# Nanobody mutants against ribosomal silencing factor RsfS

Target, RsfS: MDYLKKESERRQEEKAQINQIVKRIYAVLDDKQAEDIKVIDISEISVLADYFVIAHGRNVSHIDALVDHVEQKLAEDGVFAKHIEKSTDRGWVLMDYSSVIVHIFSEQDRKFYELERIWADGKRIEDVSAL

Starting nanobody, numbered sequentially along the chain: QVQLQESGGGLVQAGGSLRLSCAASGSILGMLIVGWYRQAPGKQRELVAHSFLEGAPDYADSVKGRFTISRDNAKNTVYLQMNSLKPEDTAVYYCNALAKSESSGVGFYWGQGTQVTVSS

Predicted complex (target, then binder):
Amino acid sequence: MDYLKKESERRQEEKAQINQIVKRIYAVLDDKQAEDIKVIDISEISVLADYFVIAHGRNVSHIDALVDHVEQKLAEDGVFAKHIEKSTDRGWVLMDYSSVIVHIFSEQDRKFYELERIWADGKRIEDVSAL
Amino acid sequence: QVQLQESGGGLVQAGGSLRLSCAASGSILGMLIVGWYRQAPGKQRELVAHSFLEGAPDYADSVKGRFTISRDNAKNTVYLQMNSLKPEDTAVYYCNALAKSESSGVGFYWGQGTQVTVSS
Repeated sequence: MDYLKKESERRQEEKAQINQIVKRIYAVLDDKQAEDIKVIDISEISVLADYFVIAHGRNVSHIDALVDHVEQKLAEDGVFAKHIEKSTDRGWVLMDYSSVIVHIFSEQDRKFYELERIWADGKRIEDVSAL
Repeated sequence: QVQLQESGGGLVQAGGSLRLSCAASGSILGMLIVGWYRQAPGKQRELVAHSFLEGAPDYADSVKGRFTISRDNAKNTVYLQMNSLKPEDTAVYYCNALAKSESSGVGFYWGQGTQVTVSS
């Protein structure tokens, strides 16, 4: 019985689906001119999520627009956030897509929280199209 | 619902020590990023320390060498050991966490704060 091989193939298929979600989020953020978009693979250090996608907007209105467009595009593909959290000053929005967590900041809050330091060097995705 | 509760604050003489705790309640699967912040009267809230899941902790320059952040993931609790306290450390101390819960997924949470007062 080849349970280990079947389980490995299932995990690879799940990762491919997750990677497609990351690519779609990146494309929306890029198209809507989010600044300094970073994708960080955290799957080997946490079972809580596979990717962080981090960007900032120019102001609160731009941040809100980025959030709305990500939601709209993913909903067209049948993908819905489990949870969307906004900080009190609206300078940090978290969008929980289960294995993919999107963080949209103001530039000030991005510098303050330094969320991308979760990984030193080794897991940043430099070319999202290669996923 | 996830809630964070700080404890361990109080009045202490300069040069003394305090240990703050921040306990997360609710069905928490884990804390990804935790931090301590402080706010003195009339000032903006400022970072004291971050504890990342895999990275080394980061500290504000004003507390390096005196404060140590740590975490007990089994208890979903974060600690701040504060040594060599100075009057300028007087503030309300807040913890926050990026945490994943069973019921609501990943969220960003703040505690209510605990007062630390350092007398000269």

All structures here are computed, and their implications for binding are estimates that no experiment has tested.

1. The first mutant combines Leu32Ile, Glu54Pro and Val106Ile. In the starting nanobody, the initial reference, Leu32 (CDR1) rests on target Leu48 and Phe52, while Glu54 (CDR2) grazes target Ile45. Val106 (CDR3) lies against target Leu94, Asp96 and Ile101, with a backbone hydrogen bond to Asp96. The short version: likely worse binding. No reliable complex emerges, so no single mutation can be blamed.

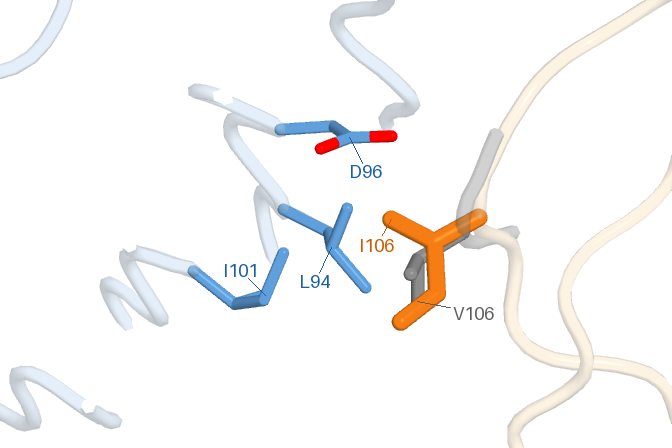
Val106Ile beside target Leu94, Asp96 and Ile101, with the old side chain gray, the new one orange and the target blue. Dashes in these pictures mark polar contacts in a single prediction; the text follows the consensus of the predictions, so the two can differ.

2. Phe52Leu and Phe108Asp accompany Glu54Pro. The nanobody's Phe52 (CDR2) touches helical Arg117 and Ile118 of the target, and its Phe108 (CDR3) covers strand residues Glu85 and Trp92. Given these mutations, the model expects diminished binding. The pose is uncertain, though an aspartate near the target's Glu85 could suffer charge repulsion.

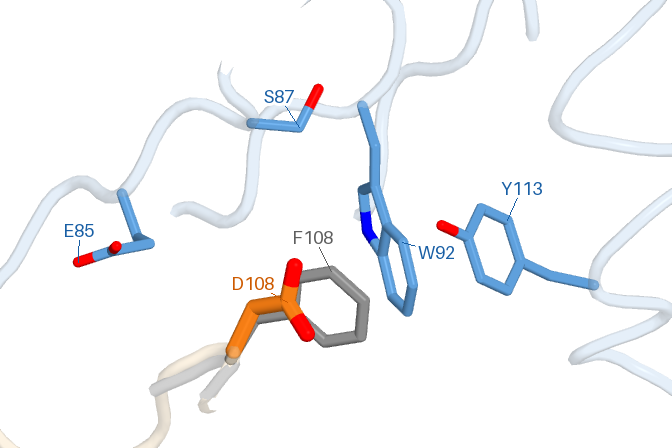
Phe108Asp, superposed on the reference pose, near target Glu85, Trp92 and Tyr113.

3. Leu32Lys puts a charge where leucine meets target Leu48 and Phe52, and Gly55Trp enlarges a CDR2 residue with no lasting target contact. This pair versus the reference: predicted to be weaker. The mutant cannot be placed with confidence. Burying lysine may be costly, as may losing glycine's flexibility.

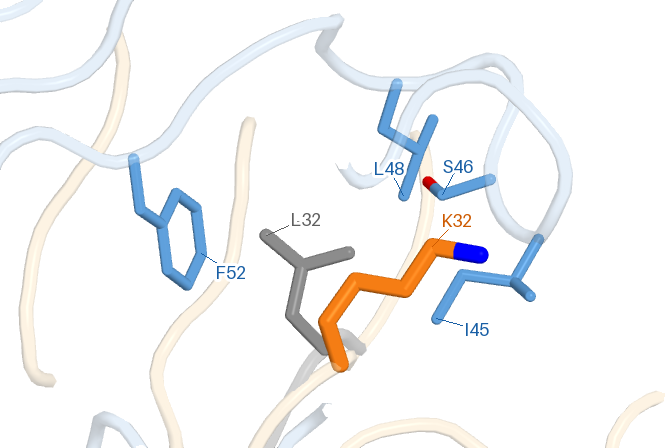
Leu32Lys, superposed on the reference pose, near target Leu48 and Phe52.

4. Leu53Ile alters a CDR2 residue that leans on Ser46 in a target loop. Incorporating it is expected to reduce affinity. No dependable pose shows why, but branching next to the backbone may suit this CDR poorly.

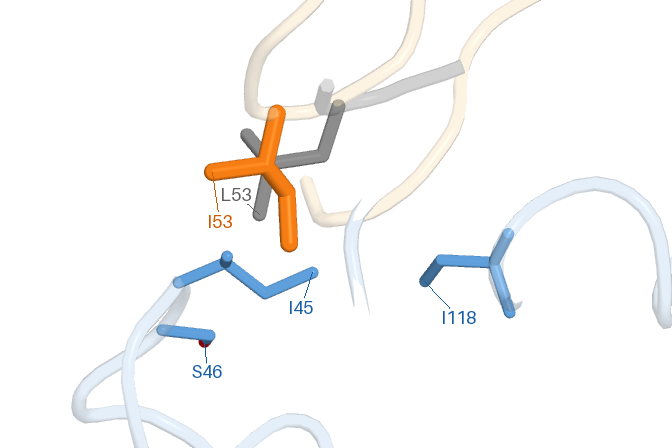
Leu53Ile near target Ile45, Ser46 and Ile118.

5. Glu54Pro, at the fringe of target Ile45, is paired with Phe108Val, which takes the ring off target Glu85 and Trp92. Predicted binding goes down, and the docking is unresolved. Every mutant carrying Pro54 has lost ground, perhaps through backbone restriction, but it has never appeared alone.

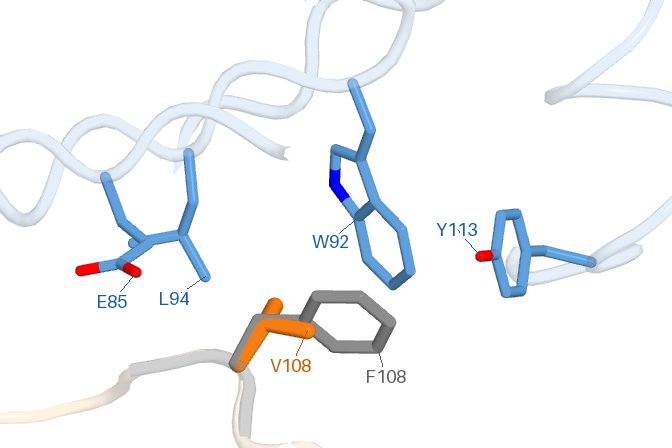
Phe108Val, superposed on the reference pose, near target Glu85 and Trp92.

6. Asp58Pro removes a CDR2 carboxylate lying close to the like-charged Glu114 of the target. In short, binding is likely worse. The model finds no convincing arrangement. Any relief of repulsion may be outweighed by proline's rigid ring and missing amide hydrogen.

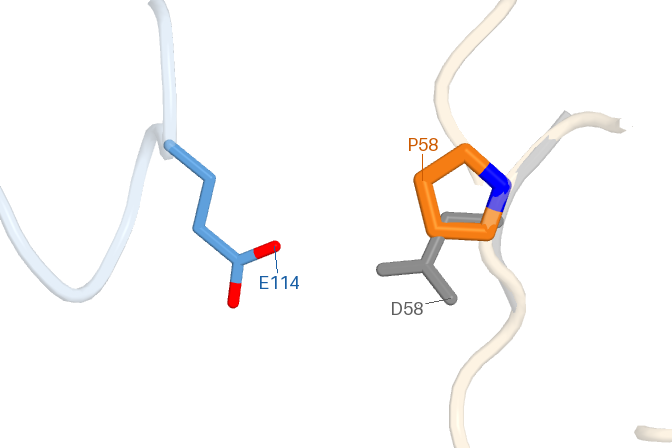
Asp58Pro, superposed on the reference pose, near target Glu114.

7. Val106Leu and Phe108His change CDR3 where it meets the target's strands, at Leu94, Asp96 and Ile101 for the valine and at Glu85 and Trp92 for the phenylalanine. Given both, the model expects diminished binding. With the pose in doubt, their effects cannot be separated.

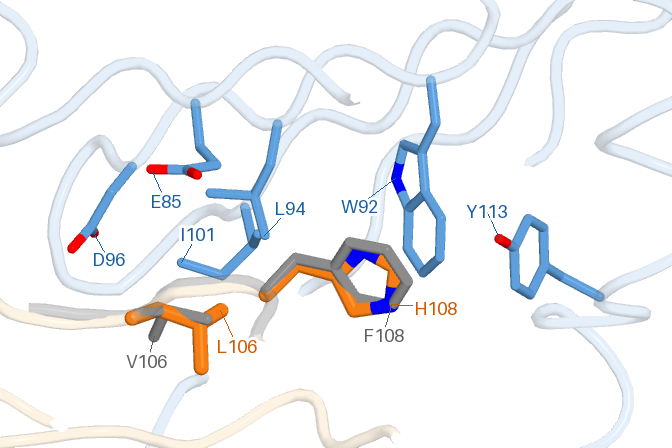
Val106Leu and Phe108His, superposed on the reference pose, near target Glu85, Trp92, Leu94, Asp96 and Ile101.

8. Val106Ile and Phe108Asp revisit the same strand contacts. Against the reference, this mutant is computed to be weaker and lacks a trustworthy pose. Crowding at 106 and repulsion from target Glu85 are both plausible, though neither is isolated.

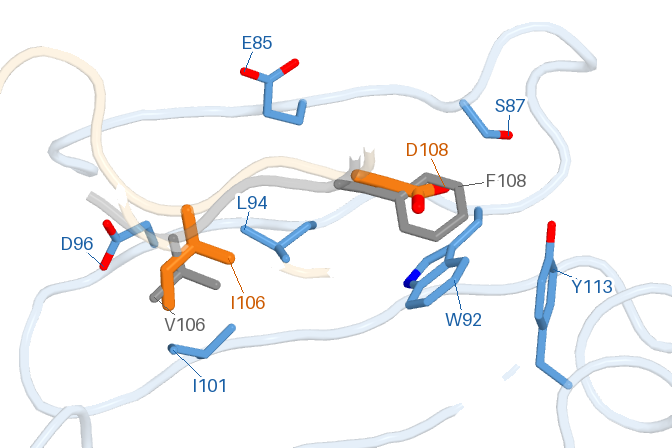
Val106Ile and Phe108Asp near target Glu85, Trp92, Leu94, Asp96 and Ile101.

9. Leu32Tyr and Leu98Trp replace two leucines with aromatics. Leu32 touches target Leu48 and Phe52, while Leu98 (CDR3) sits against target Phe52, Leu94 and His103. Incorporating the pair is predicted to reduce affinity. No well-defined complex forms in the model, possibly because one or both rings overfill the space around the target's Phe52.

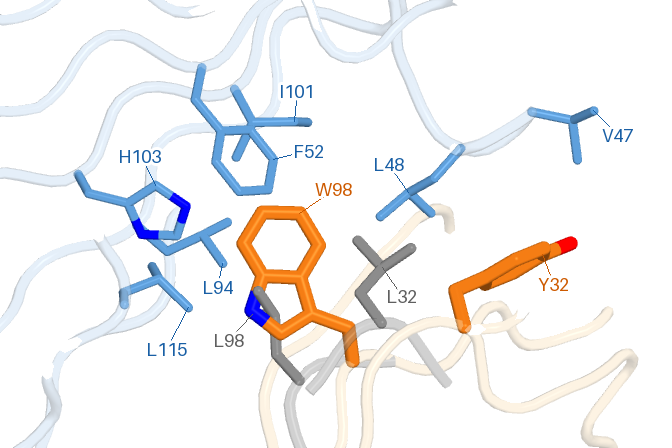
Leu32Tyr and Leu98Trp near target Leu48, Phe52, Leu94 and His103.

10. Leu98Arg brings a charge to the leucine's seat on target Phe52, Leu94 and His103. Expected binding goes down. The pose is unreliable, but this largely nonpolar patch would probably compensate arginine poorly for the water it sheds.

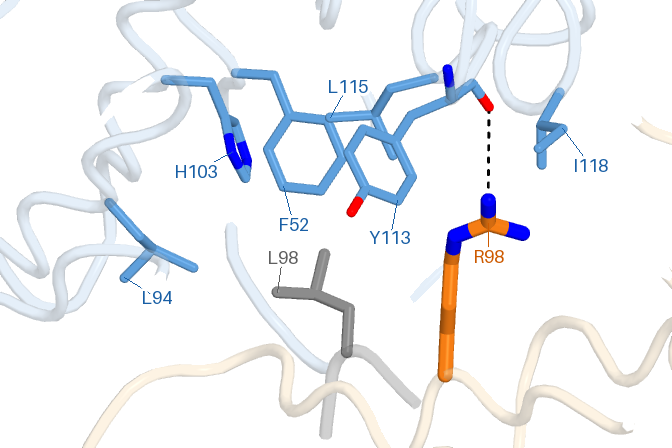
Leu98Arg near target Phe52, Leu94 and His103.

11. Leu32Tyr, at target Leu48 and Phe52, now comes with Phe108Asn, at target Glu85 and Trp92. The short version: likely better binding, and this mutant becomes the reference. Tyr32 keeps the leucine's partners, reaches target Ile118 and hydrogen-bonds to the Leu48 backbone. Asn108 stays on Trp92 and makes a backbone hydrogen bond with Glu85. The nanobody's Leu98 trades target Leu94 for Trp92, and its Trp110 gains target Phe112. Either mutation may be responsible, and the tolerance of Tyr32 casts suspicion on Trp98 in mutant 9.

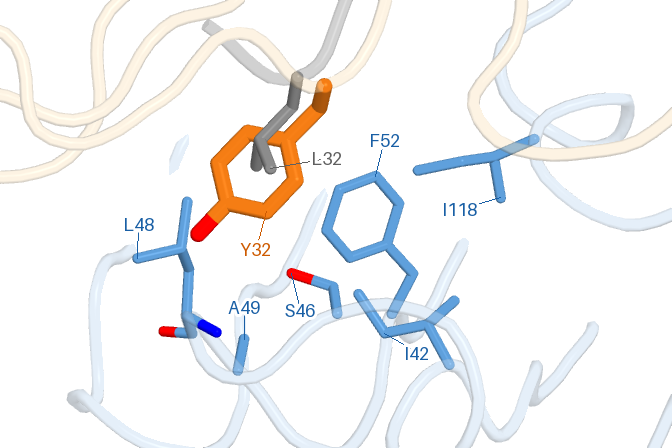
Leu32Tyr near target Leu48, Phe52 and Ile118.

12. Leu98Arg is made in the new reference, where the leucine touches target Phe52, Trp92, His103 and Leu115. Given this mutation, the model expects greatly diminished binding and offers no credible pose. The same direction in two backgrounds suggests that this hydrophobic site rejects a buried charge.

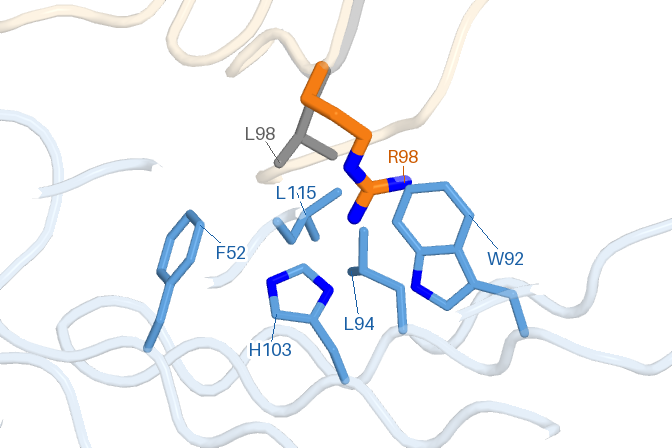
Leu98Arg, superposed on the reference pose, near target Phe52, Trp92, His103 and Leu115.

13. Tyr32Leu, Leu53Gly and Ala56Ile come together. Tyr32 holds target Leu48, Phe52 and Ile118, Leu53 now rests on target Ile45 and Ile118, and Ala56 (CDR2) has no persistent partner. This trio versus the reference: predicted to be stronger, so it is carried forward. Leu32 retains only Leu48, and Gly53 just brushes Ile45. Ile56, however, lies against target Asp121 and makes a backbone hydrogen bond with it, while the nanobody's Glu54 bonds backbone to backbone with Ile45. Asp58 also escapes its unfavorable proximity to target Glu114. Glycine may let CDR2 settle differently, although the credit cannot be divided.

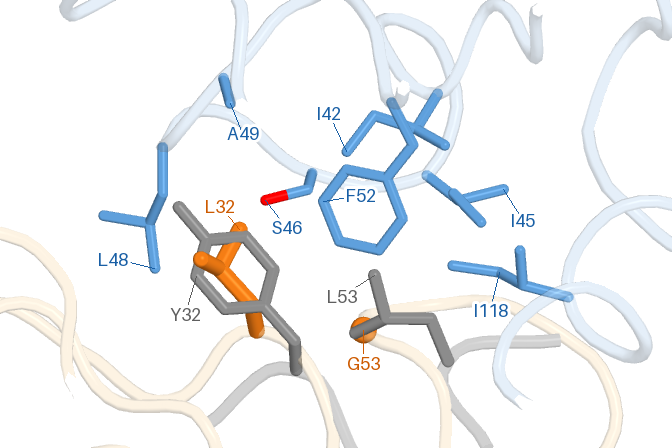
Tyr32Leu and Leu53Gly near target Ile45, Leu48, Phe52 and Ile118.

14. Phe52Leu, now alone, removes the nanobody ring that meets target Arg117 and Ile118. Incorporating it is predicted to boost affinity, and it enters the reference. Leu52 keeps Ile118 and reaches target Ile45 and Phe52, so the smaller side chain seems to fit better among these nonpolar residues. In CDR3, Lys100 gains a hydrogen bond to the target's Ser98 backbone and Asn108 gains one to target Tyr113, while Leu98 releases target Phe52 and His103. The loss in mutant 2 therefore probably came from its other mutations or its background.

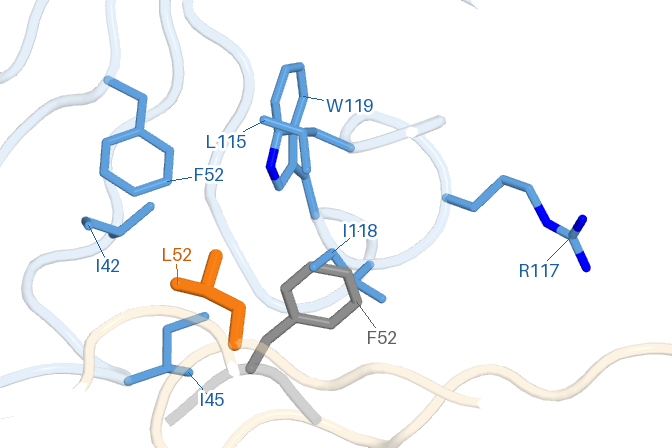
Phe52Leu near target Ile45, Phe52, Arg117 and Ile118.

15. His50Tyr and Leu52Phe enlarge two CDR2 residues. His50 touches target Glu114 and Ile118, and Leu52 touches target Ile45, Phe52 and Ile118. Predicted binding goes down sharply. Tyr50 hydrogen-bonds to the target's Tyr113 backbone and leans on Arg117, while the restored phenylalanine returns to Arg117 and Ile118. The nanobody loses the Ile33 contact with target Leu115, the Tyr59 backbone bond to Arg117 and the Lys100 bond to Ser98. Mutant 14 suggests that the reversion contributes, and the two rings may also crowd the target helix.

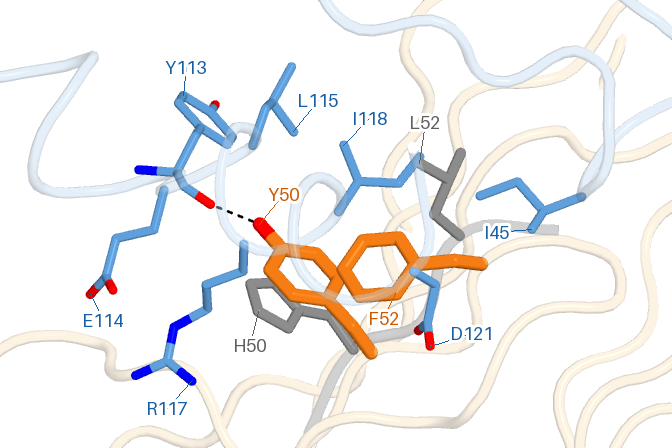
His50Tyr and Leu52Phe near target Tyr113, Glu114, Arg117 and Ile118.

16. Leu32Ile moves the branch point of a side chain resting on target Leu48 and Phe52. In short, binding is likely much worse, and the reference stands. Ile32 touches the same residues, so its own contacts do not explain the drop. The nanobody's Lys100 again loses its bond to target Ser98, which may reflect a shift passed from CDR1 to CDR3.

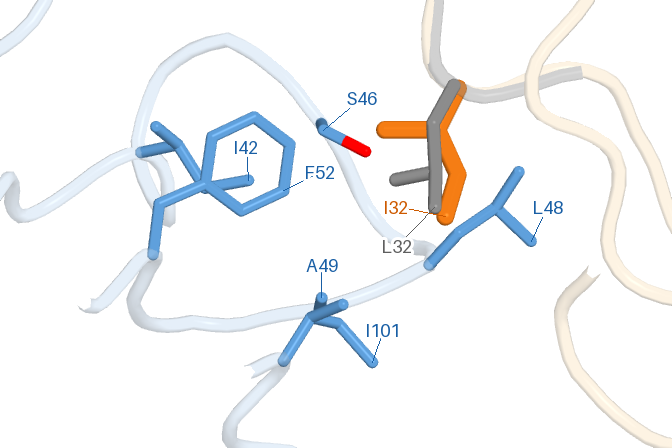
Leu32Ile near target Leu48 and Phe52.

The best design is mutant 14, which carries Phe52Leu, Leu53Gly, Ala56Ile and Phe108Asn. It has a confidently modeled interface and is predicted to bind far better than the starting nanobody.

Final sequence: QVQLQESGGGLVQAGGSLRLSCAASGSILGMLIVGWYRQAPGKQRELVAHSLGEGIPDYADSVKGRFTISRDNAKNTVYLQMNSLKPEDTAVYYCNALAKSESSGVGNYWGQGTQVTVSS

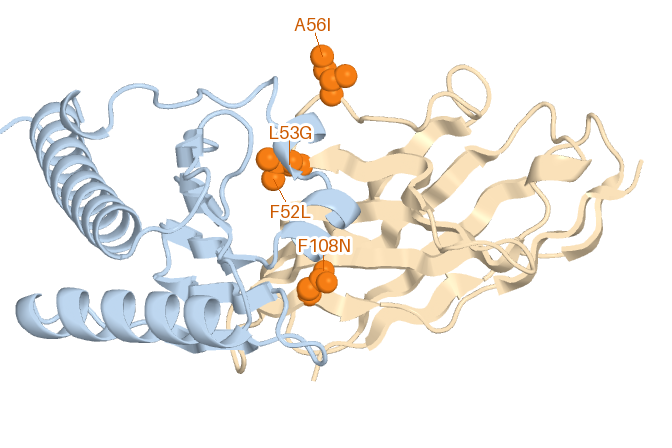
The final complex, with the target pale blue, the nanobody pale orange and the side chains that differ from the start as orange spheres.

Against RsfS, the predictions favor moderately sized nonpolar side chains at the center of the interface. Nanobody Leu32, Ile33 and Leu52 gather around the target's Phe52, extending to its Leu48, Ile45, Leu115 and Ile118. Nanobody Leu98 and Val106 cover the strand surface formed by target Trp92, Leu94 and Ile101, while framework Tyr37 and Trp110 meet target Phe112.

Around this core, the favored design has a flexible Gly53 and backbone hydrogen bonds from Glu54, Ile56, Tyr59 and Val106 to target Ile45, Asp121, Arg117 and Asp96, respectively. Its Asp58 forms a salt bridge with target Arg117, its Lys100 bonds to the backbone of target Leu48 and Ser98, and its neutral, polar Asn108 bonds to target Tyr113.

The clearest changes to avoid are arginine at nanobody position 98, isoleucine at 32 or 53, proline at 58 and a return to phenylalanine at 52. Tyrosine at 50, proline at 54, tryptophan at 98, aspartate at 108 and larger residues at 106 are also suspect, but each appears only alongside other mutations.